# Designing a nanobody against PhoU

The target is the phosphate-specific transport system accessory protein PhoU, from Verrucomicrobiota.

Target sequence: MNPSRHILQDFDTGLESLRADVLMMASLTDRNLQNAMACLLDGNIELCAVAVADELEIDELEKKIDNDGVEILMRFQPVASDLRHVISTMKVSANLERIADQAVRVAQRARKLTMPSVAEDAHALGPMFMEATSLFRDSVRAFADEDVTLARSIKDRDREIDQINHDITDDFSEKMAVHPERITDYVNLIFIARHLERVGDHAKNIGEEAVYATEAEDIRHRRAEVPAEEPTS

Starting nanobody, numbered sequentially along the chain: QVQLVETGGGLVQPGGSLKLSCAASGSIFRAYDMGWYRQAPGKQRELVATMNGAVPKYSEDSVKGRFTISRDNAKNTVYLQMNSLKPEDTAVYYCNAHNELLEKQDYWGQGTQVTVSS

Modelled complex:
């Protein structure tokens, strides 16, 4: 029996399990976002309760990924791209949990909306919700597929979500002024937009981890992205 | 890799009931949206019901209170309880697994025949 071959098989199995767990966590987070959206836009309050309950599963997966990631680092002491992948996977799982938390906060505020006329105004958040969902899905795909071009695109799209949040906040603020009896509901809608902006922020973090894991480049906090010179491959 | 195996089909009289089962292989079953589709002879495959996690969603026909989808994550199994069956329910019923993030294409079972005839 060759102990080095056995250890390499255990390491590969550990990495495959870690990848499967983070992709399962991402899938559950996507479902959580969709349930929060249906609660808000379709008035399906049962899905709000499902979104709140399902976050517990997502939290447990984050803990498992963290524990398994640390165990891989301790047992196998990986280097180079394998090390970056384990570290980035653990950071991706933290951002996934934060996105799921934002979805729960959307669901909790959506359940507080009381006036039917404000339900029509909630539909103004539909395009923002779709864009945040698209950004989230692309960030996960960029990480899973090591697609650095897609990963780098996330930052500019996140800025668009920030602008949408600003515009929606202004619109709802004007509506509050005209309809002061609806203030509480419009405040909840403004906070929902803020939670969607934060989904975008965490999707950006996932994109940054995808670049780091694949190319060993830390693009966090850069003022302006400078096009990389083409490699001589 | 997800493999899906349907059971529970058969011949039943109008007004009867059948319960379809779909056993799924794979460690991440609960991450998939599971569904039942059907295809009558000469027709396109159509959705009957899906489970988005624990949340069922039905086509218009099943909303009339005849069909119930459920899932048991511990057994990696999704069910379709079909009551008050009608001849127009005659079709091959297919189990489906879908995940927007994980797979480039859906997984399908081989199908189970349901025939409603006197």
């Amino acid at each position: 029996m060759n102990p080095s071959r056995h250890i390499l098989q255990d390491f590969d199995t550990g990495l495959e399990s870690l990848r499967a767990d983070v992709l399962m966590m991402a899938s559950l987070t996507d479902r959580n976002l969709q349930n929060a959206m249906a609660c808000l836009l379709d008035g399906n309050i049962e899905l709000c309760a499902v979104a709140v309950a399902d976050e517990l599963e997502i939290d447990e997966l984050e803990k498992k990924i963290d524990n398994d990631g640390v165990e891989i680092l301790m047992r196998f002491q990986p280097v180079a791209s394998d090390l970056r992948h384990v570290i980035s996977t653990m950071k991706v799982s933290a951002n996934l949990e934060r996105i799921a938390d934002q979805a729960v906060r959307v669901a909790q505020r959506a359940r507080k909306l009381t006036m039917p006329s404000v339900a029509e105004d909630a539909h103004a958040l539909g395009p923002m919700f779709m864009e945040a969902t698209s950004l989230f899905r692309d960030s996960v795909r960029a990480f899973a597929d090591e697609d650095v071009t897609l990963a780098r695109s996330i930052k500019d799209r996140d800025r668009e979500i920030d602008q949408i949040n600003h515009d929606i906040t202004d619109d709802f603020s004007e509506k509050m002024a005209v309809h002061p009896e609806r203030i509480t509901d419009y405040v909840n809608l403004i906070f929902i937009a803020r939670h969607l902006e934060r989904v975008g922020d965490h999707a950006k973090n996932i994109g940054e981890e995808a670049v780091y894991a694949t190319e060993a480049e830390d693009i966090r906090h850069r003022r302006a992205e400078v096009p990389a010179e083409e490699p001589t491959s | 890799q997800v493999q899906l195996v349907e059971t529970g089909g058969g011949l039943v009289q109008p007004g009867g009931s059948l319960k379809l089962s779909c056993a799924a292989s794979g460690s991440i079953f609960r991450a998939y949206d599971m569904g039942w589709y059907r295809q009558a002879p000469g027709k396109q495959r159509e959705l009957v019901a899906t489970m988005n996690g624990a949340v069922p969603k039905y086509s218009e026909d099943s909303v009339k209170g005849r069909f119930t989808i459920s899932r048991d994550n511990a057994k990696n199994t999704v069910y379709l309880q079909m009551n008050s069956l009608k001849p127009e329910d005659t079709a091959v019923y297919y189990c489906n697994a879908h995940n927007e993030l994980l797979e480039k294409q859906d997984y399908w079972g081989q199908g189970t025949q349901v025939t409603v005839s006197s």

Everything said here about structures and outcomes comes from computer predictions, not measurements.

## Leucine 101 to isoleucine

The binder's Leu101, in CDR3, rests against the target's Ala26, Arg137 and Val140. What happens when it becomes isoleucine?

The predicted effect is negative, and the starting design remains the incumbent. No reliable pose emerges, so new contacts cannot be read. Isoleucine branches closer to the backbone than leucine, which may suit this version of the loop poorly.

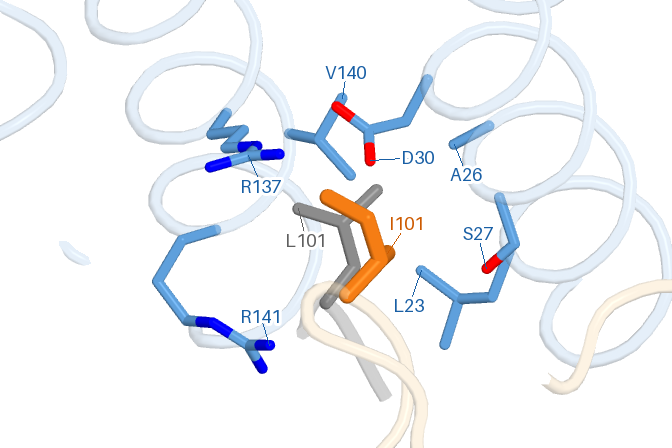
Leucine 101 to isoleucine, with the old side chain in gray, the new in orange, and target residues including Ala26, Arg137 and Val140 in blue. In every panel, a dashed line is a polar contact in that particular model; the text goes by what most predictions agree on, which may be fewer bonds.

## Glycine 53 to alanine

In CDR2, the binder's Gly53 only grazes the target's Arg31. What does alanine's extra methyl group do here?

Its predicted effect is strongly negative, leaving the nanobody without a dependable placement. The loop may have no room for a side chain, or may need backbone angles that glycine adopts most easily.

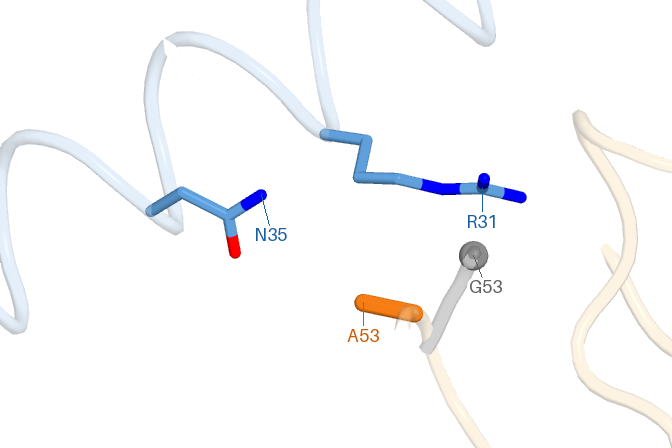
Glycine 53 to alanine, with the target's Arg31 and Asn35.

## Arginine 30 to glutamate, asparagine 52 to serine and leucine 102 to phenylalanine

The binder's Arg30, in CDR1, touches the target's Met24 and forms a salt bridge with its Glu57. Asn52, in CDR2, hydrogen-bonds to the target's Arg31, and Leu102, in CDR3, leans on the target's Leu23. How does a design with Glu30, Ser52 and Phe102 fare?

It becomes the incumbent, with a positive predicted effect. Glu30 still touches Met24 and adds a backbone hydrogen bond to Arg31, although it now puts a like charge near Glu57. Ser52 keeps the bond to Arg31, Phe102 stays against Leu23, and the binder's Glu100 gains a salt bridge with the target's Arg137. The new bonds and larger nonpolar surface may outweigh the repulsion, but no single change can take the credit.

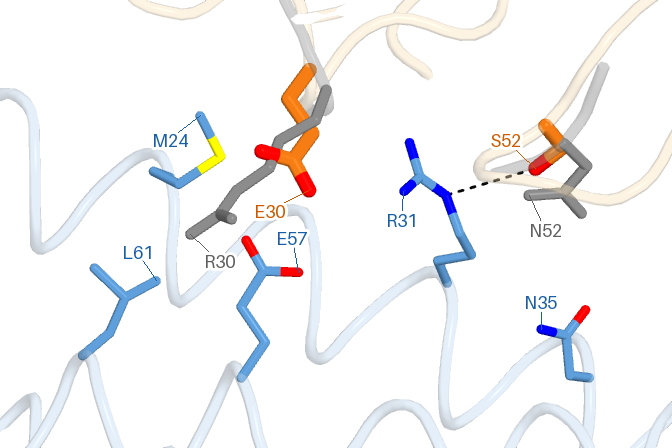
Arginine 30 to glutamate and asparagine 52 to serine, with the target's Met24, Arg31 and Glu57.

## Glutamate 30 to serine, alanine 31 to phenylalanine and phenylalanine 102 to leucine

The binder's Glu30 and Ala31 each touch the target's Met24 and make a backbone hydrogen bond to its Arg31, while Phe102 meets its Leu23. What if they become serine, phenylalanine and leucine, respectively?

Together the changes have a strongly negative predicted effect, and no trustworthy complex is found. Crowding at position 31 is plausible, though this design cannot separate the three.

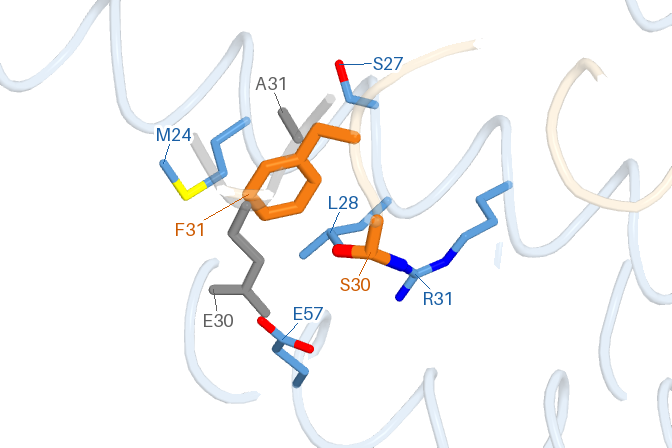
Alanine 31 to phenylalanine and glutamate 30 to serine, with the target's Met24, Arg31 and Glu57.

## Leucine 101 to isoleucine, beside Phe102

The incumbent's Leu101 contacts the target's Ala26, Arg137 and Val140 and makes a backbone hydrogen bond to its Arg141. How does isoleucine do in this setting?

The predicted effect is about neutral, so leucine stays. Ile101 keeps those contacts and also reaches the target's Asp30 and Phe136, without evident benefit. The same change hurt the starting design, so its cost appears to depend on the rest of the binder.

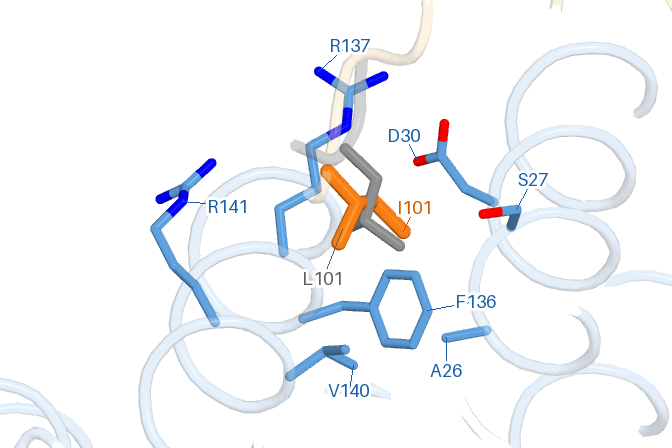
Leucine 101 to isoleucine, with the target's Ala26, Asp30, Phe136, Arg137 and Val140.

## Leucine 101 to glutamine

What if the binder's Leu101, still against the target's Ala26, Arg137 and Val140, gives way to glutamine?

The prediction turns sharply negative, with no convincing bound arrangement. A polar amide probably pays to shed water on this largely nonpolar patch and gets little in return.

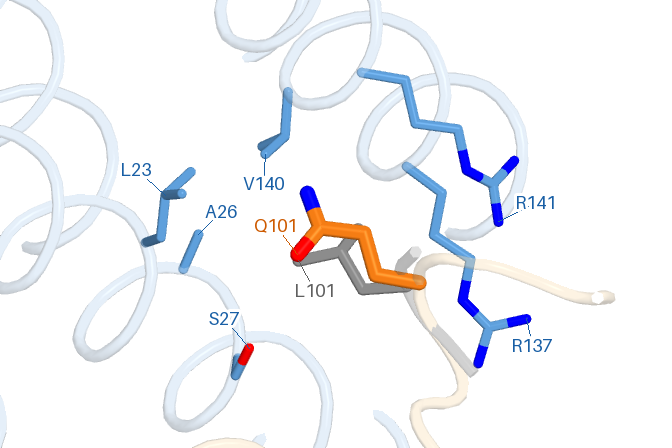
Leucine 101 to glutamine, overlaid on the earlier design's pose, with the target's Ala26, Arg137 and Val140.

## Alanine 31 to phenylalanine

The binder's Ala31 sits against the target's Met24, with a backbone hydrogen bond to its Arg31. What does phenylalanine do as the only change?

Alone, it has a strongly negative predicted effect, and the pose becomes uncertain. The ring is probably too large for the space beside the target's helix. This change could account for the earlier triple design's loss, though that does not clear the other two.

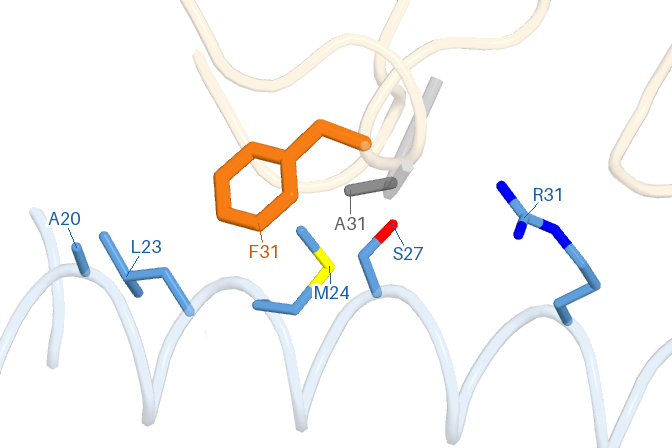
Alanine 31 to phenylalanine, with the target's Leu23, Met24, Ser27 and Arg31.

## Aspartate 33 to leucine

In CDR1, the binder's Asp33 forms a salt bridge with the target's Arg31. What follows when leucine, similarly shaped but nonpolar, takes its place?

A large negative effect is predicted, and the binder finds no settled position. Leucine presumably leaves the arginine's charge without a partner.

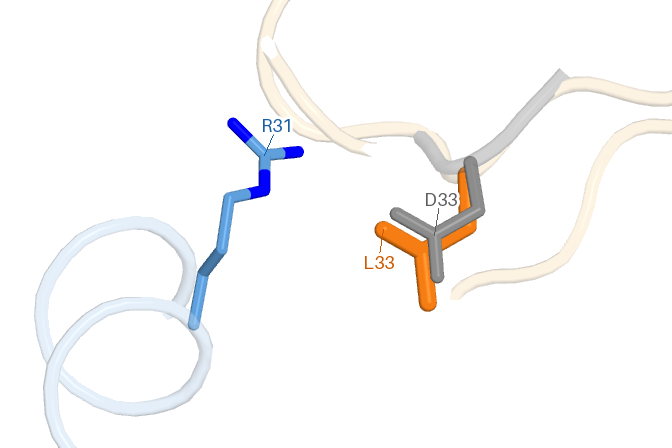
Aspartate 33 to leucine, overlaid on the earlier design's pose, with the target's Arg31.

## Isoleucine 28 to asparagine

The binder's Ile28, also in CDR1, lies against the target's Met24. How does asparagine compare?

The predicted effect is positive, and Asn28 joins the incumbent. It still touches Met24, while the binder's Phe102 now also meets the target's Ala26. That distant gain suggests a small shift in how the nanobody sits, but the local contact does not explain the preference.

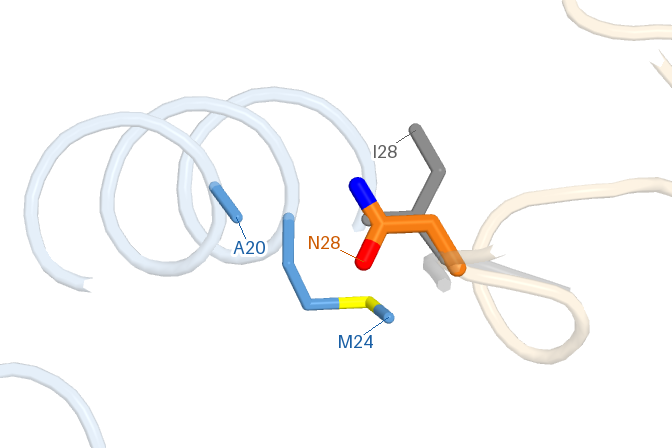
Isoleucine 28 to asparagine, with the target's Ala20 and Met24.

## Lysine 57 to threonine

The binder's Lys57, in CDR2, has no consistent contact with the target. What comes of changing it to threonine?

The result is a strongly negative predicted effect and no reliable pose. Contacts offer no explanation; an altered CDR2 shape is one possibility.

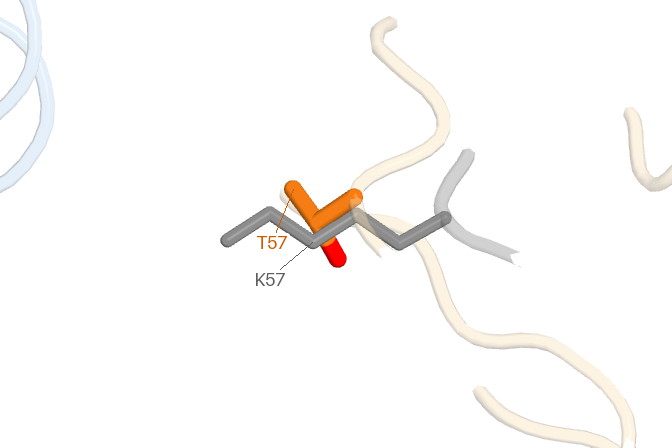
Lysine 57 to threonine, with no target residue near enough to draw.

## Phenylalanine 29 to isoleucine

The binder's Phe29, in CDR1, makes no lasting contact with the target. What does isoleucine do there?

This change is carried forward, since its predicted effect is positive. Ile29 makes no lasting contact either, so any benefit is probably indirect, perhaps through the positioning of neighboring CDR1 residues.

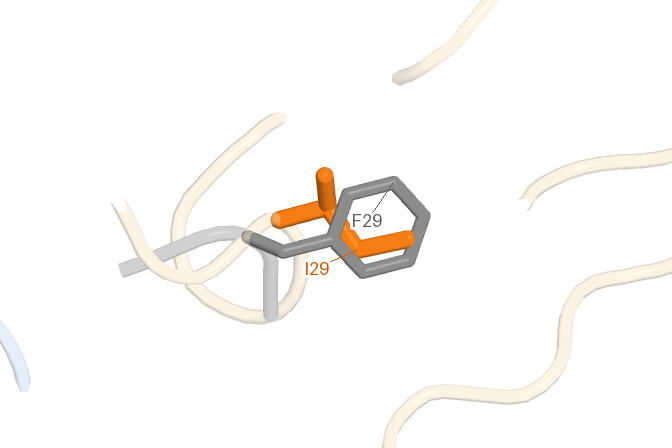
Phenylalanine 29 to isoleucine, with no target residue near enough to draw.

## Aspartate 33 to asparagine

The incumbent's Asp33 still pairs with the target's Arg31. What happens with asparagine, which keeps the size but drops the charge?

The effect is predicted to be negative, and aspartate stays. Asn33 only brushes Arg31 and the salt bridge is gone, suggesting that the charge itself matters.

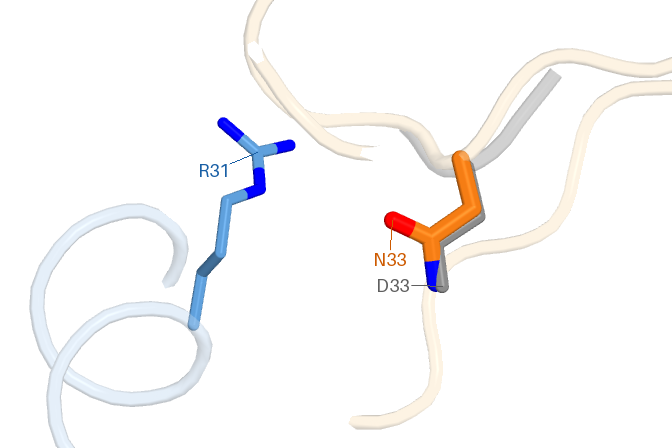
Aspartate 33 to asparagine, with the target's Arg31.

## Aspartate 33 to glutamine

How does glutamine, a longer amide, fare in place of the binder's Asp33 opposite the target's Arg31?

Here the predicted effect is strongly negative, with no credible pose. Glutamine also lacks the charge, and its extra length may be hard to accommodate.

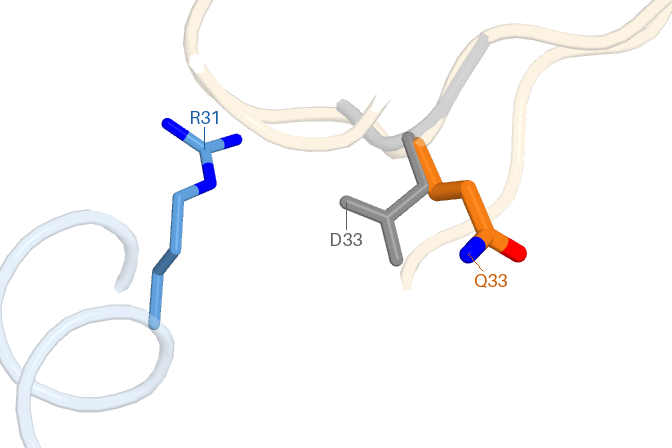
Aspartate 33 to glutamine, overlaid on the earlier design's pose, with the target's Arg31.

## Glycine 53 to alanine, beside Ser52

The binder's Gly53 still just skims the target's Arg31, but its neighbor is now serine. What does alanine do in this background?

As in the starting design, the predicted effect is strongly negative and the placement unresolved. The repeat suggests a constraint on space or backbone shape at this position.

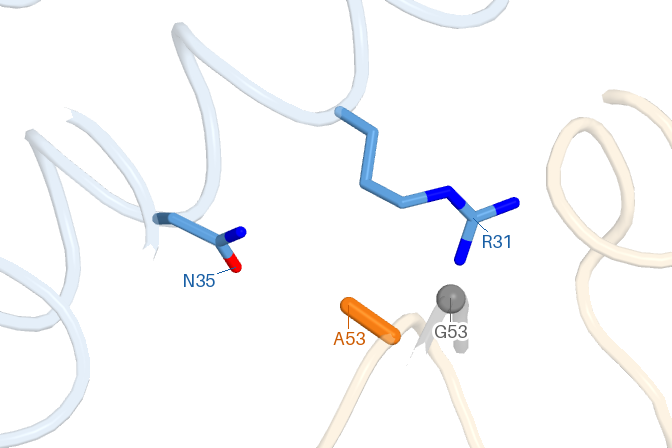
Glycine 53 to alanine, with the target's Arg31 and Asn35.

## What does this target want from a binder?

The best design overall is the last incumbent: QVQLVETGGGLVQPGGSLKLSCAASGSNIEAYDMGWYRQAPGKQRELVATMSGAVPKYSEDSVKGRFTISRDNAKNTVYLQMNSLKPEDTAVYYCNAHNELFEKQDYWGQGTQVTVSS

It carries isoleucine 28 to asparagine, phenylalanine 29 to isoleucine, arginine 30 to glutamate, asparagine 52 to serine and leucine 102 to phenylalanine. Against the start, their combined predicted effect is strongly positive, though confidence in the modelled interface is only moderate.

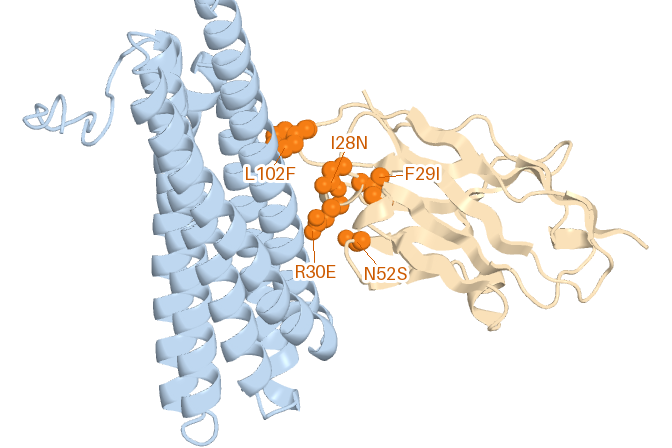
The final complex, with the target in pale blue, the binder in pale orange and side chains that differ from the start as orange spheres.

On this helical surface, the predictions favor nonpolar side chains in CDR3: Leu101 against the target's Ala26, Arg137 and Val140, and Phe102 against its Leu23, Ala26, Val140 and Ala144. Hydrogen bonds accompany them, from the binder's Asn99 to the target's Ser27 and, through backbone links, from Glu100 and Leu101 to the target's Arg141.

Around the target's Arg31, they favor a negative charge at binder position 33, where aspartate outperforms every replacement tried. The binder's Glu30 and Ser52 also hydrogen-bond to that arginine, although they arrived with Phe102 and none of the three is tested alone. Its Asn28, Glu30 and Ala31 cover the target's Met24, and its Val55 meets the target's Leu47 and Val50.

The predictions disfavor a bulky ring at binder position 31, loss of charge at 33, even a methyl group at 53, and polar glutamine at 101. They also prefer isoleucine to phenylalanine at 29 and lysine to threonine at 57, although neither preferred residue steadily touches the target.